Biochemist: This site mixes greasy side chains, arginines and glycine-rich loops with exposed backbone, so a binder must bury hydrocarbon without stranding polar groups. The target is a DUF1697 domain-containing protein from Chloroflexi bacterium HGW-Chloroflexi-10: MEGGGMNSYVILMRGINVGGKNKIPMAELKLHHEELGFESVVTYIQSGNVVLRSDLDAEALSAKIEDMLPKKFTLNSSIIRVVALEYETFKKIVMQAPKEFGEDIANYRYNVIFLMNFSTTKAMEQIDARQGVDEVWQGDKAIYYRNSIPNASKSHLSKITQQPIYQFITIRNWNTTTKLLQLLEEHKI

The starting minibinder has 84 residues: DDDDEAEEYLRELAREVLDEFESGGTEGIEELADGFPIDDIETEDDLAAAVLKIFEATDPELAFGMSDADAMRIINEVFEEARQ

Structure prediction before any mutation:
């Protein structure tokens, strides 16, 4: 029996379906995850989100998926990176969001920044939020970001895209993030 | 480099969404959204907002580096070009 060893994971991919490059159909993504022996595989939208069950730990999971992708798909020279988050870790990320995060969609864009091989402390050193436009909260395993829609300015945001950390983050809006938790809850057992 | 690619991709997305809308409604737009919920579309402003939401949901890395104001300007340029 695998009850003590099987965990539910969210898999977040960076570098697939980016600007029309590295196109991966979600049905094929699902199929190849199933061929690796993962259980209860569900994909969600082209940004590369997968919910699954496995007895591998997060590092082994992400390494196995990163190895599979270039073997199964014709990819450009872009590097695809994968972060695997166990259910309790992902649930904590959602539950630790700032109070009322995601609730004023008329005035704000809400995003969660997930990190690959960086601590949130190190990542925060490269993020320069503009007062009155950008608001950033450091979490334990993720960074929460919102920016004002009426006062949208890119000056400090473009600095983030030029920092070394940018290639080691993957970003999901709050709606996607909460949907992934819902999918995890539905497929936990 | 990445900024130029984001703008070109957004222009293509805007054209695809506009083409689907002009073809008879929102069903093709929902396919482009790949399961992300899209609000009702009744005006050109609604259509532009839909493009932005699809862009943010399906290509978050490119969308993160672009302000909503810049994205909306690009989308509206595409819509104006299509009226020629």
């Amino acid at each position: 029996m695998e009850g003590g060893g099987m965990n539910s994971y969210v898999i977040l991919m960076r570098g697939i379906n980016v600007g029309g490059k590295n196109k991966i159909p979600m049905a094929e993504l699902k199929l190849h995850h199933e061929e690796l022996g993962f259980e209860s595989v569900v994909t969600y939208i082209q940004s590369g989100n997968v919910v699954l069950r496995s007895d591998l730990d997060a590092e082994a999971l992400s390494a196995k998926i990163e190895d599979m992708l270039p073997k199964k798909f014709t990819l450009n020279s872009s590097i695809i990176r994968v972060v695997a988050l166990e259910y309790e870790t992902f649930k904590k990320i959602v539950m630790q969001a700032p109070k009322e995060f995601g609730e004023d969609i008329a005035n704000y864009r809400y995003n969660v920044i997930f990190l690959m091989n960086f601590s949130t402390t190190k990542a925060m050193e490269q993020i320069d939020a503009r007062q009155g436009v950008d608001e950033v909260w450091q979490g334990d395993k993720a960074i929460y970001y919102r920016n004002s829609i009426p006062n949208a300015s890119k000056s400090h945001l473009s600095k983030i895209t030029q920092q070394p950390i940018y290639q080691f983050i993957t970003i999901r809006n709050w709606n996607t993030t909460t949907k992934l938790l819902q999918l995890l809850e539905e497929h936990k057992i | 480099d990445d900024d130029d690619e984001a703008e070109e991709y957004l222009r293509e997305l805007a054209r695809e969404v506009l083409d689907e809308f002009e073809s008879g409604g929102t069903e093709g737009i929902e396919e482009l959204a790949d399961g992300f919920p899209i609000d009702d579309i009744e005006t050109e402003d609604d259509l532009a907002a839909a493009v932005l939401k699809i862009f943010e949901a399906t290509d978050p890395e490119l969308a993160f580096g672009m302000s909503d104001a810049d994205a909306m300007r690009i989308i509206n340029e595409v819509f104006e070009e299509a009226r020629q």

How do they meet?

Structural biologist: Every structure and outcome here is computed, with nothing measured in a lab. The binder's third and fourth helices and nearby loops make most of the contact, facing target loops around Val18 and Gln46 and a patch around Leu157.

Biochemist: What do the binder replacements p.Leu62His and p.Gly65Phe do in helix 4?

Structural biologist: They are expected to help, and this design becomes the baseline. His62 keeps leucine's packing against target Val18 and adds a hydrogen bond to the Gly19 backbone. Where glycine only grazed the target, Phe65 lies against Leu157, Ile160, Thr161, Tyr166 and Ile171. Either replacement could explain the gain.

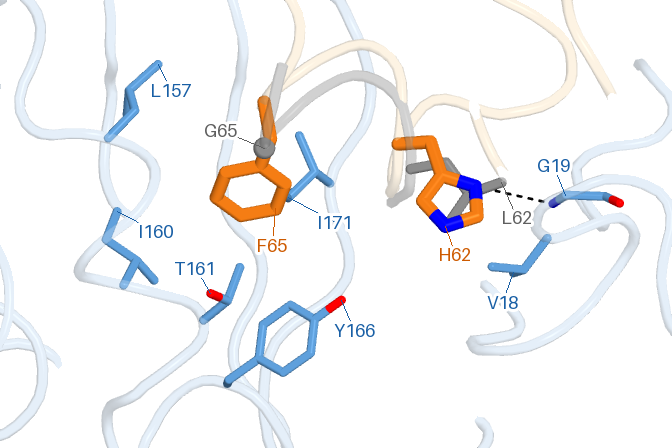
Binder p.Leu62His and p.Gly65Phe near target Val18, Gly19, Leu157 and Tyr166, with old side chains gray, new ones orange and target residues blue. Throughout, dashed lines are the polar contacts of just the one model drawn; the text counts only contacts that most of the models share.

Biochemist: How about p.Tyr9Glu in helix 1, with p.Ser67Glu in the loop after helix 4?

Structural biologist: That pair is expected to hurt. Glu9 hydrogen-bonds to the backbone of target Gly19 and Gly20, but gives up tyrosine's bond to Asn17 and its packing on Gly20. Glu67 reaches target Ala152 and Ser153 more fully than serine did. Losing the ring may be the cost, though the replacements aren't separated.

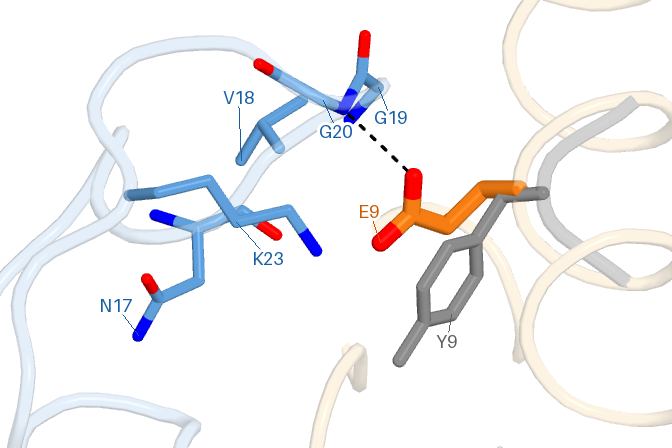
Binder p.Tyr9Glu beside target Asn17, Gly19 and Gly20.

Biochemist: And p.Leu32Arg in helix 2, with p.Phe64Leu in helix 4?

Structural biologist: These are expected to hurt. Residue 32 only brushes target Gln46 either way. Phe64 nestles among target Asn111, Ile113, Tyr145, Leu157 and Ile171, whereas leucine keeps just Tyr145 and Leu157, suggesting an underfilled pocket.

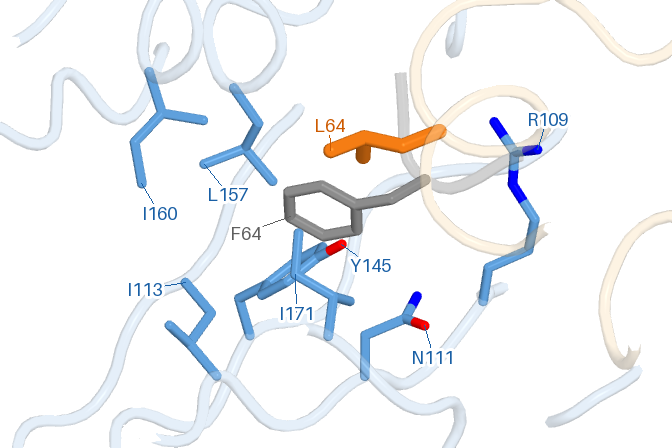
Binder p.Phe64Leu among target Asn111, Ile113, Tyr145, Leu157 and Ile171.

Biochemist: What about two loop replacements, p.Asp34Pro and p.Met66Gln?

Structural biologist: Expect them to hurt badly. Asp34 lay against target Ile45 and Gln46, hydrogen-bonding to the Ile45 backbone, and Met66's backbone bonded to target Arg109. The variant cannot be placed reliably. Proline may distort its loop, but glutamine could also be responsible.

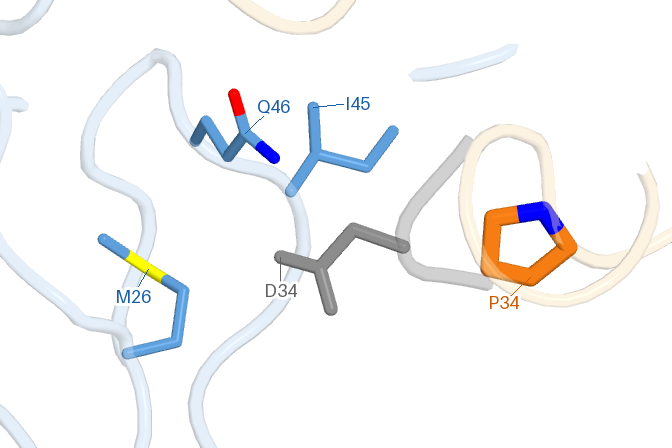
Binder p.Asp34Pro laid onto the earlier design's pose, near target Met26, Ile45 and Gln46.

Biochemist: What happens with p.Ala63Gly in helix 4?

Structural biologist: It is expected to hurt a great deal. The backbone hydrogen bond to target Arg109 survives, though binder Glu61 loses target Val18 and Thr170, and Phe65 loses target Tyr166. Glycine favors helices less than alanine does, so it may loosen the segment presenting those side chains.

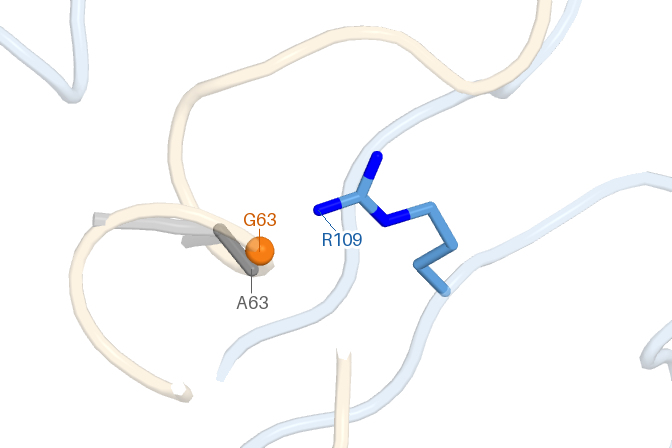
Binder p.Ala63Gly beside target Arg109.

Biochemist: And p.Pro60Arg with p.Glu61Leu, where that helix begins?

Structural biologist: This design is expected to hurt severely. Pro60 rested against target Ser47, Ile171 and Arg172, while Glu61 touched Val18, hydrogen-bonded to Thr170 and paired with Arg172. No dependable arrangement emerges afterward. Removing an acid and adding a base beside a target arginine could be unfavorable, as could losing proline's rigidity.

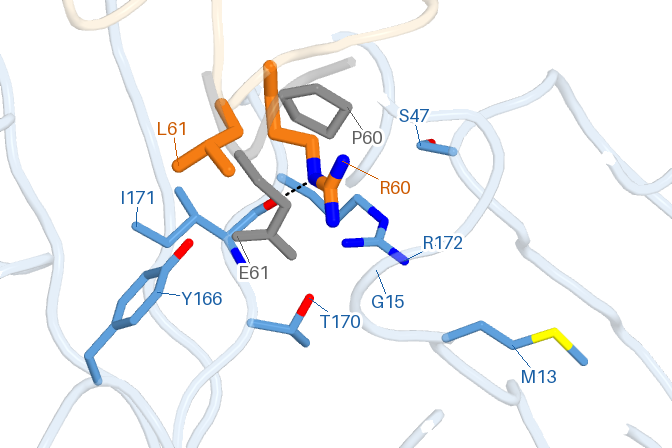
Binder p.Pro60Arg and p.Glu61Leu near target Ser47, Thr170, Ile171 and Arg172.

Biochemist: What of p.Lys53Glu in helix 3, together with p.Ser67Thr?

Structural biologist: They are expected to help, and both enter the baseline. Residue 53 has no lasting target contact in either form. Thr67 settles against target Ala152 and Ser153, where serine made only glancing contact. Its extra methyl may improve the fit, although the charge reversal could contribute indirectly.

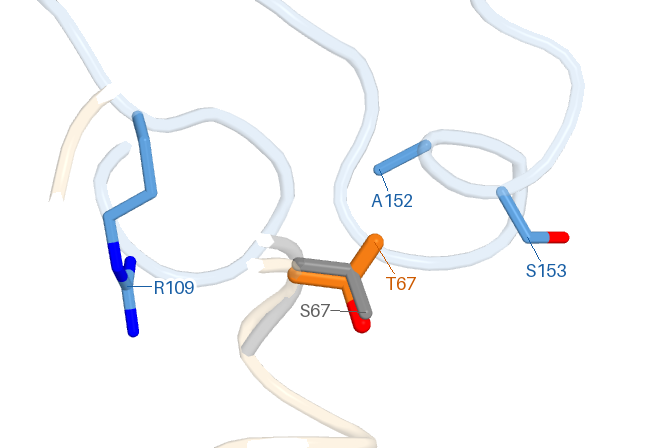
Binder p.Ser67Thr near target Arg109, Ala152 and Ser153.

Biochemist: How does p.Phe64Glu fare?

Structural biologist: It is expected to hurt greatly. The ring's contacts with target Ile113, Tyr145, Leu157 and their neighbors give way to an uncertain placement of the binder. A carboxylate would probably pay heavily to shed its water in such a nonpolar pocket.

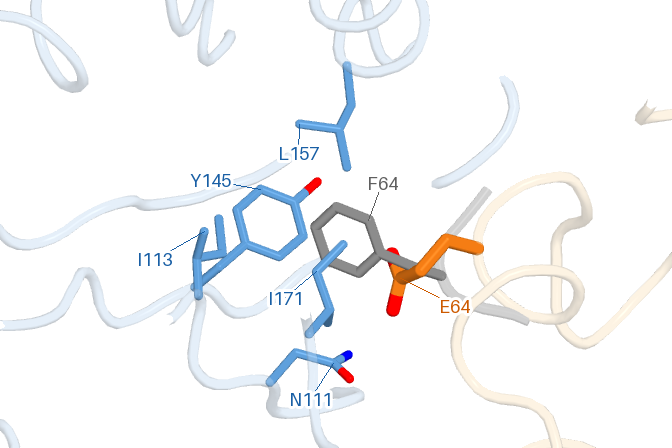
Binder p.Phe64Glu laid onto the earlier design's pose, among target Ile113, Tyr145, Leu157 and Ile171.

Biochemist: And p.Glu56His in helix 3, with p.Asp68Val in helix 5?

Structural biologist: They are expected to make little difference, so the baseline stays. Both acids lose their salt bridges to target Arg109. His56 instead lies against that arginine and bonds through its backbone to target Asn173, while Val68 keeps the packing on Arg109 and Ile149. The new contacts may offset the lost charge pairs.

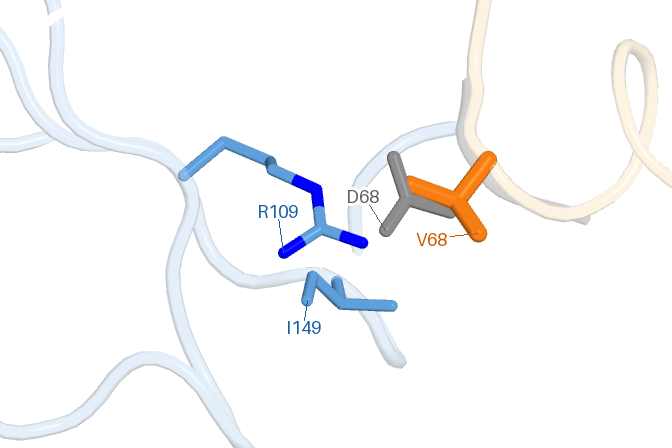
Binder p.Asp68Val beside target Arg109 and Ile149.

Biochemist: What does p.His62Phe do?

Structural biologist: It is expected to hurt. Histidine touched target Val18 and hydrogen-bonded to the Gly19 backbone, but phenylalanine holds no stable contact. Its ring cannot donate that bond and may fit the loop poorly.

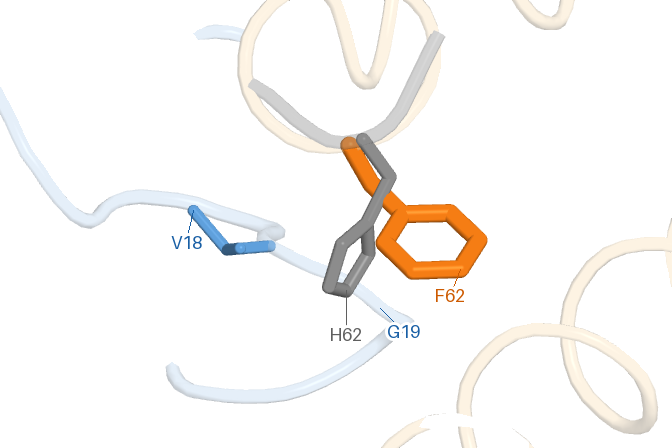
Binder p.His62Phe near target Val18 and Gly19.

Biochemist: And p.Phe65Val?

Structural biologist: This replacement is expected to hurt too. Valine still meets target Ser158 and Thr161, but loses Leu157, Ile160 and Tyr166. It is presumably too short to span the hydrophobic patch.

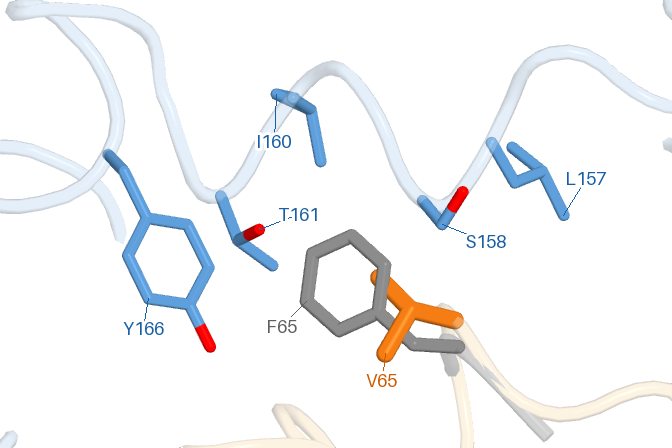
Binder p.Phe65Val facing target Leu157, Ser158, Ile160, Thr161 and Tyr166.

Biochemist: What about p.Glu56Leu with p.Phe64Thr?

Structural biologist: Together they are expected to hurt sharply. They remove a salt bridge to target Arg109 and the pocket-filling ring, and the binder's position becomes uncertain. Small, polar threonine is the likelier cause, since an earlier design tolerated losing that bridge, but the pair cannot prove it.

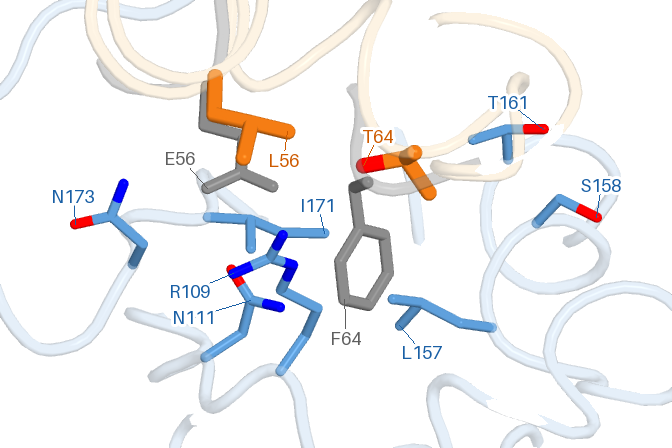
Binder p.Glu56Leu and p.Phe64Thr near target Arg109, Asn111, Leu157 and Ile171.

Biochemist: And p.Ala57Pro in helix 3, with p.Phe64Met?

Structural biologist: Expect these to hurt badly, with no trustworthy model of the complex. Ala57 touched target Ile45 and bonded through its backbone to Ser47. Proline could disrupt that helix, and flexible methionine may be a poor substitute for the ring at 64. Their shares of the loss are unknown.

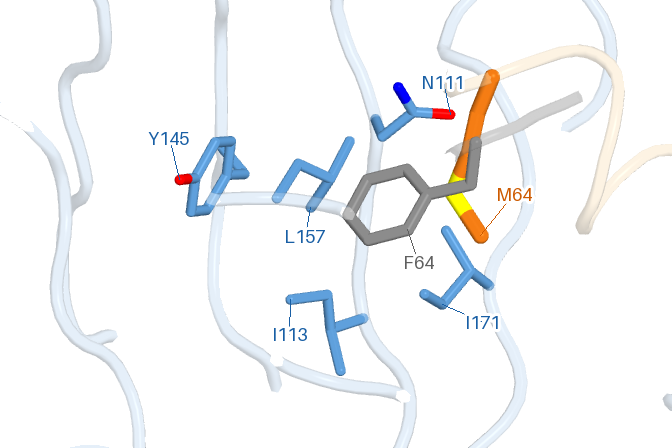
Binder p.Phe64Met among target Asn111, Ile113, Tyr145, Leu157 and Ile171.

Biochemist: How does p.Ala57Tyr compare with the baseline?

Structural biologist: It is expected to hurt. Tyrosine keeps alanine's contacts with target Ile45 and Ser47 and adds packing and a hydrogen bond to Asn175. Binder Thr67 loses target Ser153, but the contacts don't really explain the result.

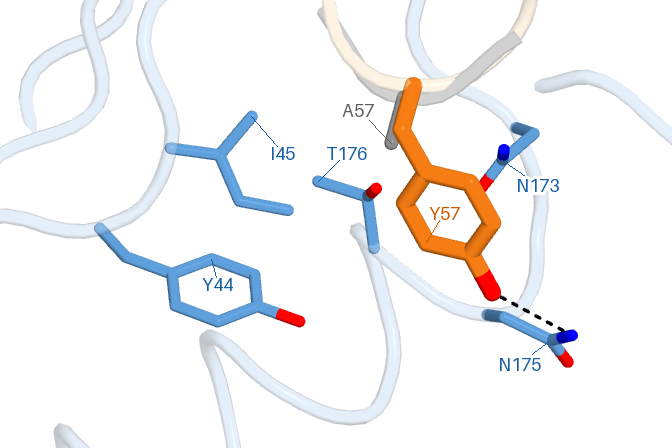
Binder p.Ala57Tyr near target Tyr44, Ile45 and Asn175.

Biochemist: What about p.Asp34Gly, in the loop after helix 2?

Structural biologist: That is expected to help, and it joins the baseline. Aspartate by now only skims target Met26, Ile45 and Gln46, whereas Gly34 forms a backbone-to-backbone hydrogen bond with Ile45. Glycine's freedom probably lets the loop adopt the necessary shape.

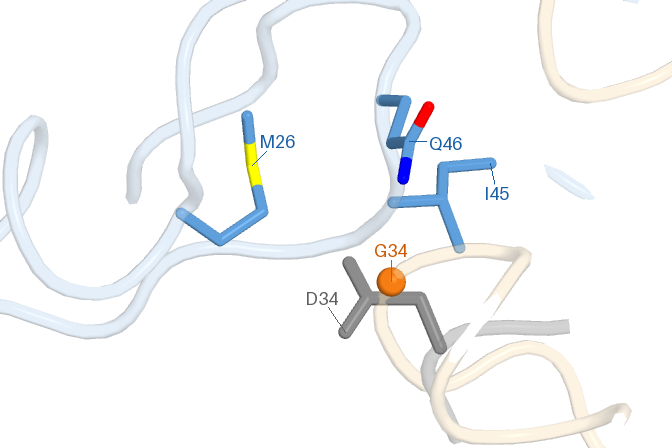
Binder p.Asp34Gly beside target Met26, Ile45 and Gln46.

Biochemist: And p.Phe64Leu by itself?

Structural biologist: Alone, it is expected to hurt. Leucine keeps target Tyr145 and picks up Ser158, but loses Asn111, Leu157 and Ile171. This isolates position 64 and suggests that the pocket needs the ring's size and shape as well as hydrophobicity.

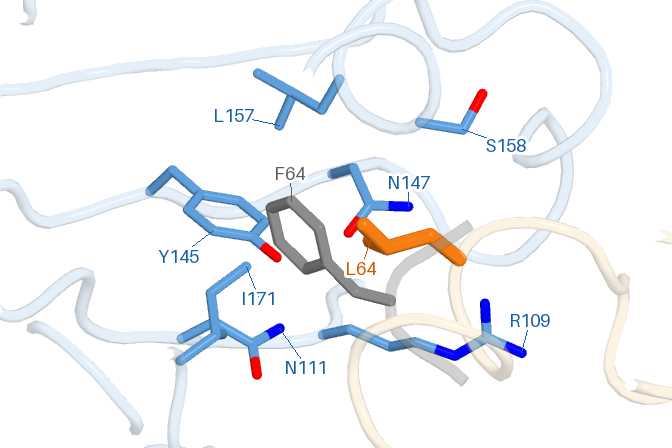
Binder p.Phe64Leu among target Asn111, Tyr145, Leu157, Ser158 and Ile171.

Biochemist: What does p.Phe65Val do on this baseline?

Structural biologist: Again it is expected to hurt. Phenylalanine covered the target from Leu157 across to Tyr166, while valine retains only Ser158. The recurring loss supports the inference that reach matters here.

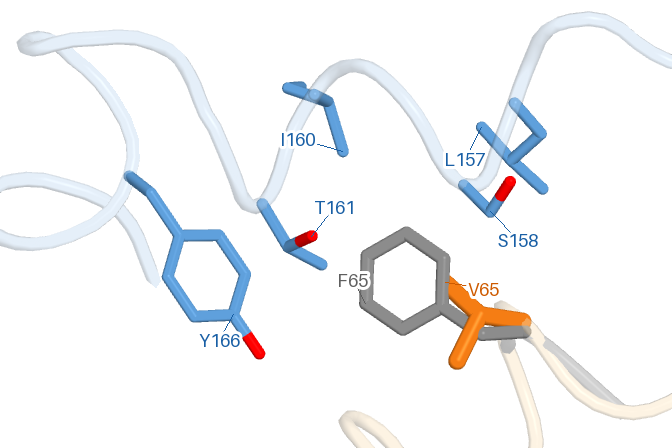
Binder p.Phe65Val near target Leu157, Ser158, Ile160, Thr161 and Tyr166.

Biochemist: And p.Thr58Ile in helix 3?

Structural biologist: It is expected to help and is carried forward. Both residues lie against target Gln46 and bond through their backbone to Asn17, so the contacts offer no clear explanation. Isoleucine may simply bury more nonpolar surface.

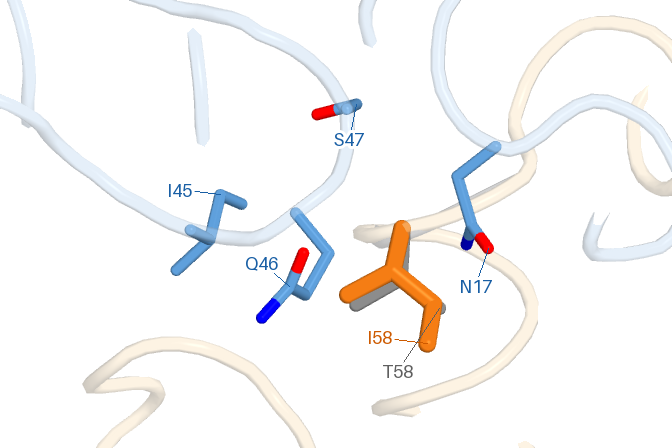
Binder p.Thr58Ile near target Asn17, Ile45, Gln46 and Ser47.

Biochemist: Which design comes out best overall?

Structural biologist: That one, combining p.Asp34Gly, p.Lys53Glu, p.Thr58Ile, p.Leu62His, p.Gly65Phe and p.Ser67Thr. It is predicted to be far better than the start, with a confidently modelled interface: DDDDEAEEYLRELAREVLDEFESGGTEGIEELAGGFPIDDIETEDDLAAAVLEIFEAIDPEHAFFMTDADAMRIINEVFEEARQ

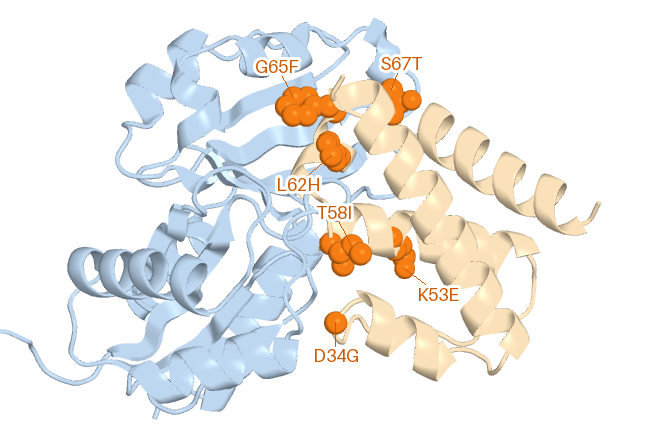
The final complex, with target pale blue, binder pale orange and side chains that differ from the start as orange spheres.

Biochemist: So what does this target want from a binder?

Structural biologist: The predictions favor large aromatic side chains on helix 4: Phe64 in the pocket by target Tyr145 and Ile171, and Phe65 across the patch from Leu157 to Tyr166. At the target's loops they favor backbone hydrogen bonds, from His62 to Gly19 and from a flexible Gly34 to Ile45, along with isoleucine at 58 against Gln46. Binder Tyr9, Pro60, Glu61 and Thr67 look worth keeping, though the evidence comes from paired replacements. The acids at 56 and 68 pair with target Arg109 but appear replaceable together.

The predictions argue against smaller or charged side chains at binder position 64, valine at 65, phenylalanine at 62, glycine at 63 and tyrosine at 57. Proline at 34 or 57 is suspect too, although neither appears on its own.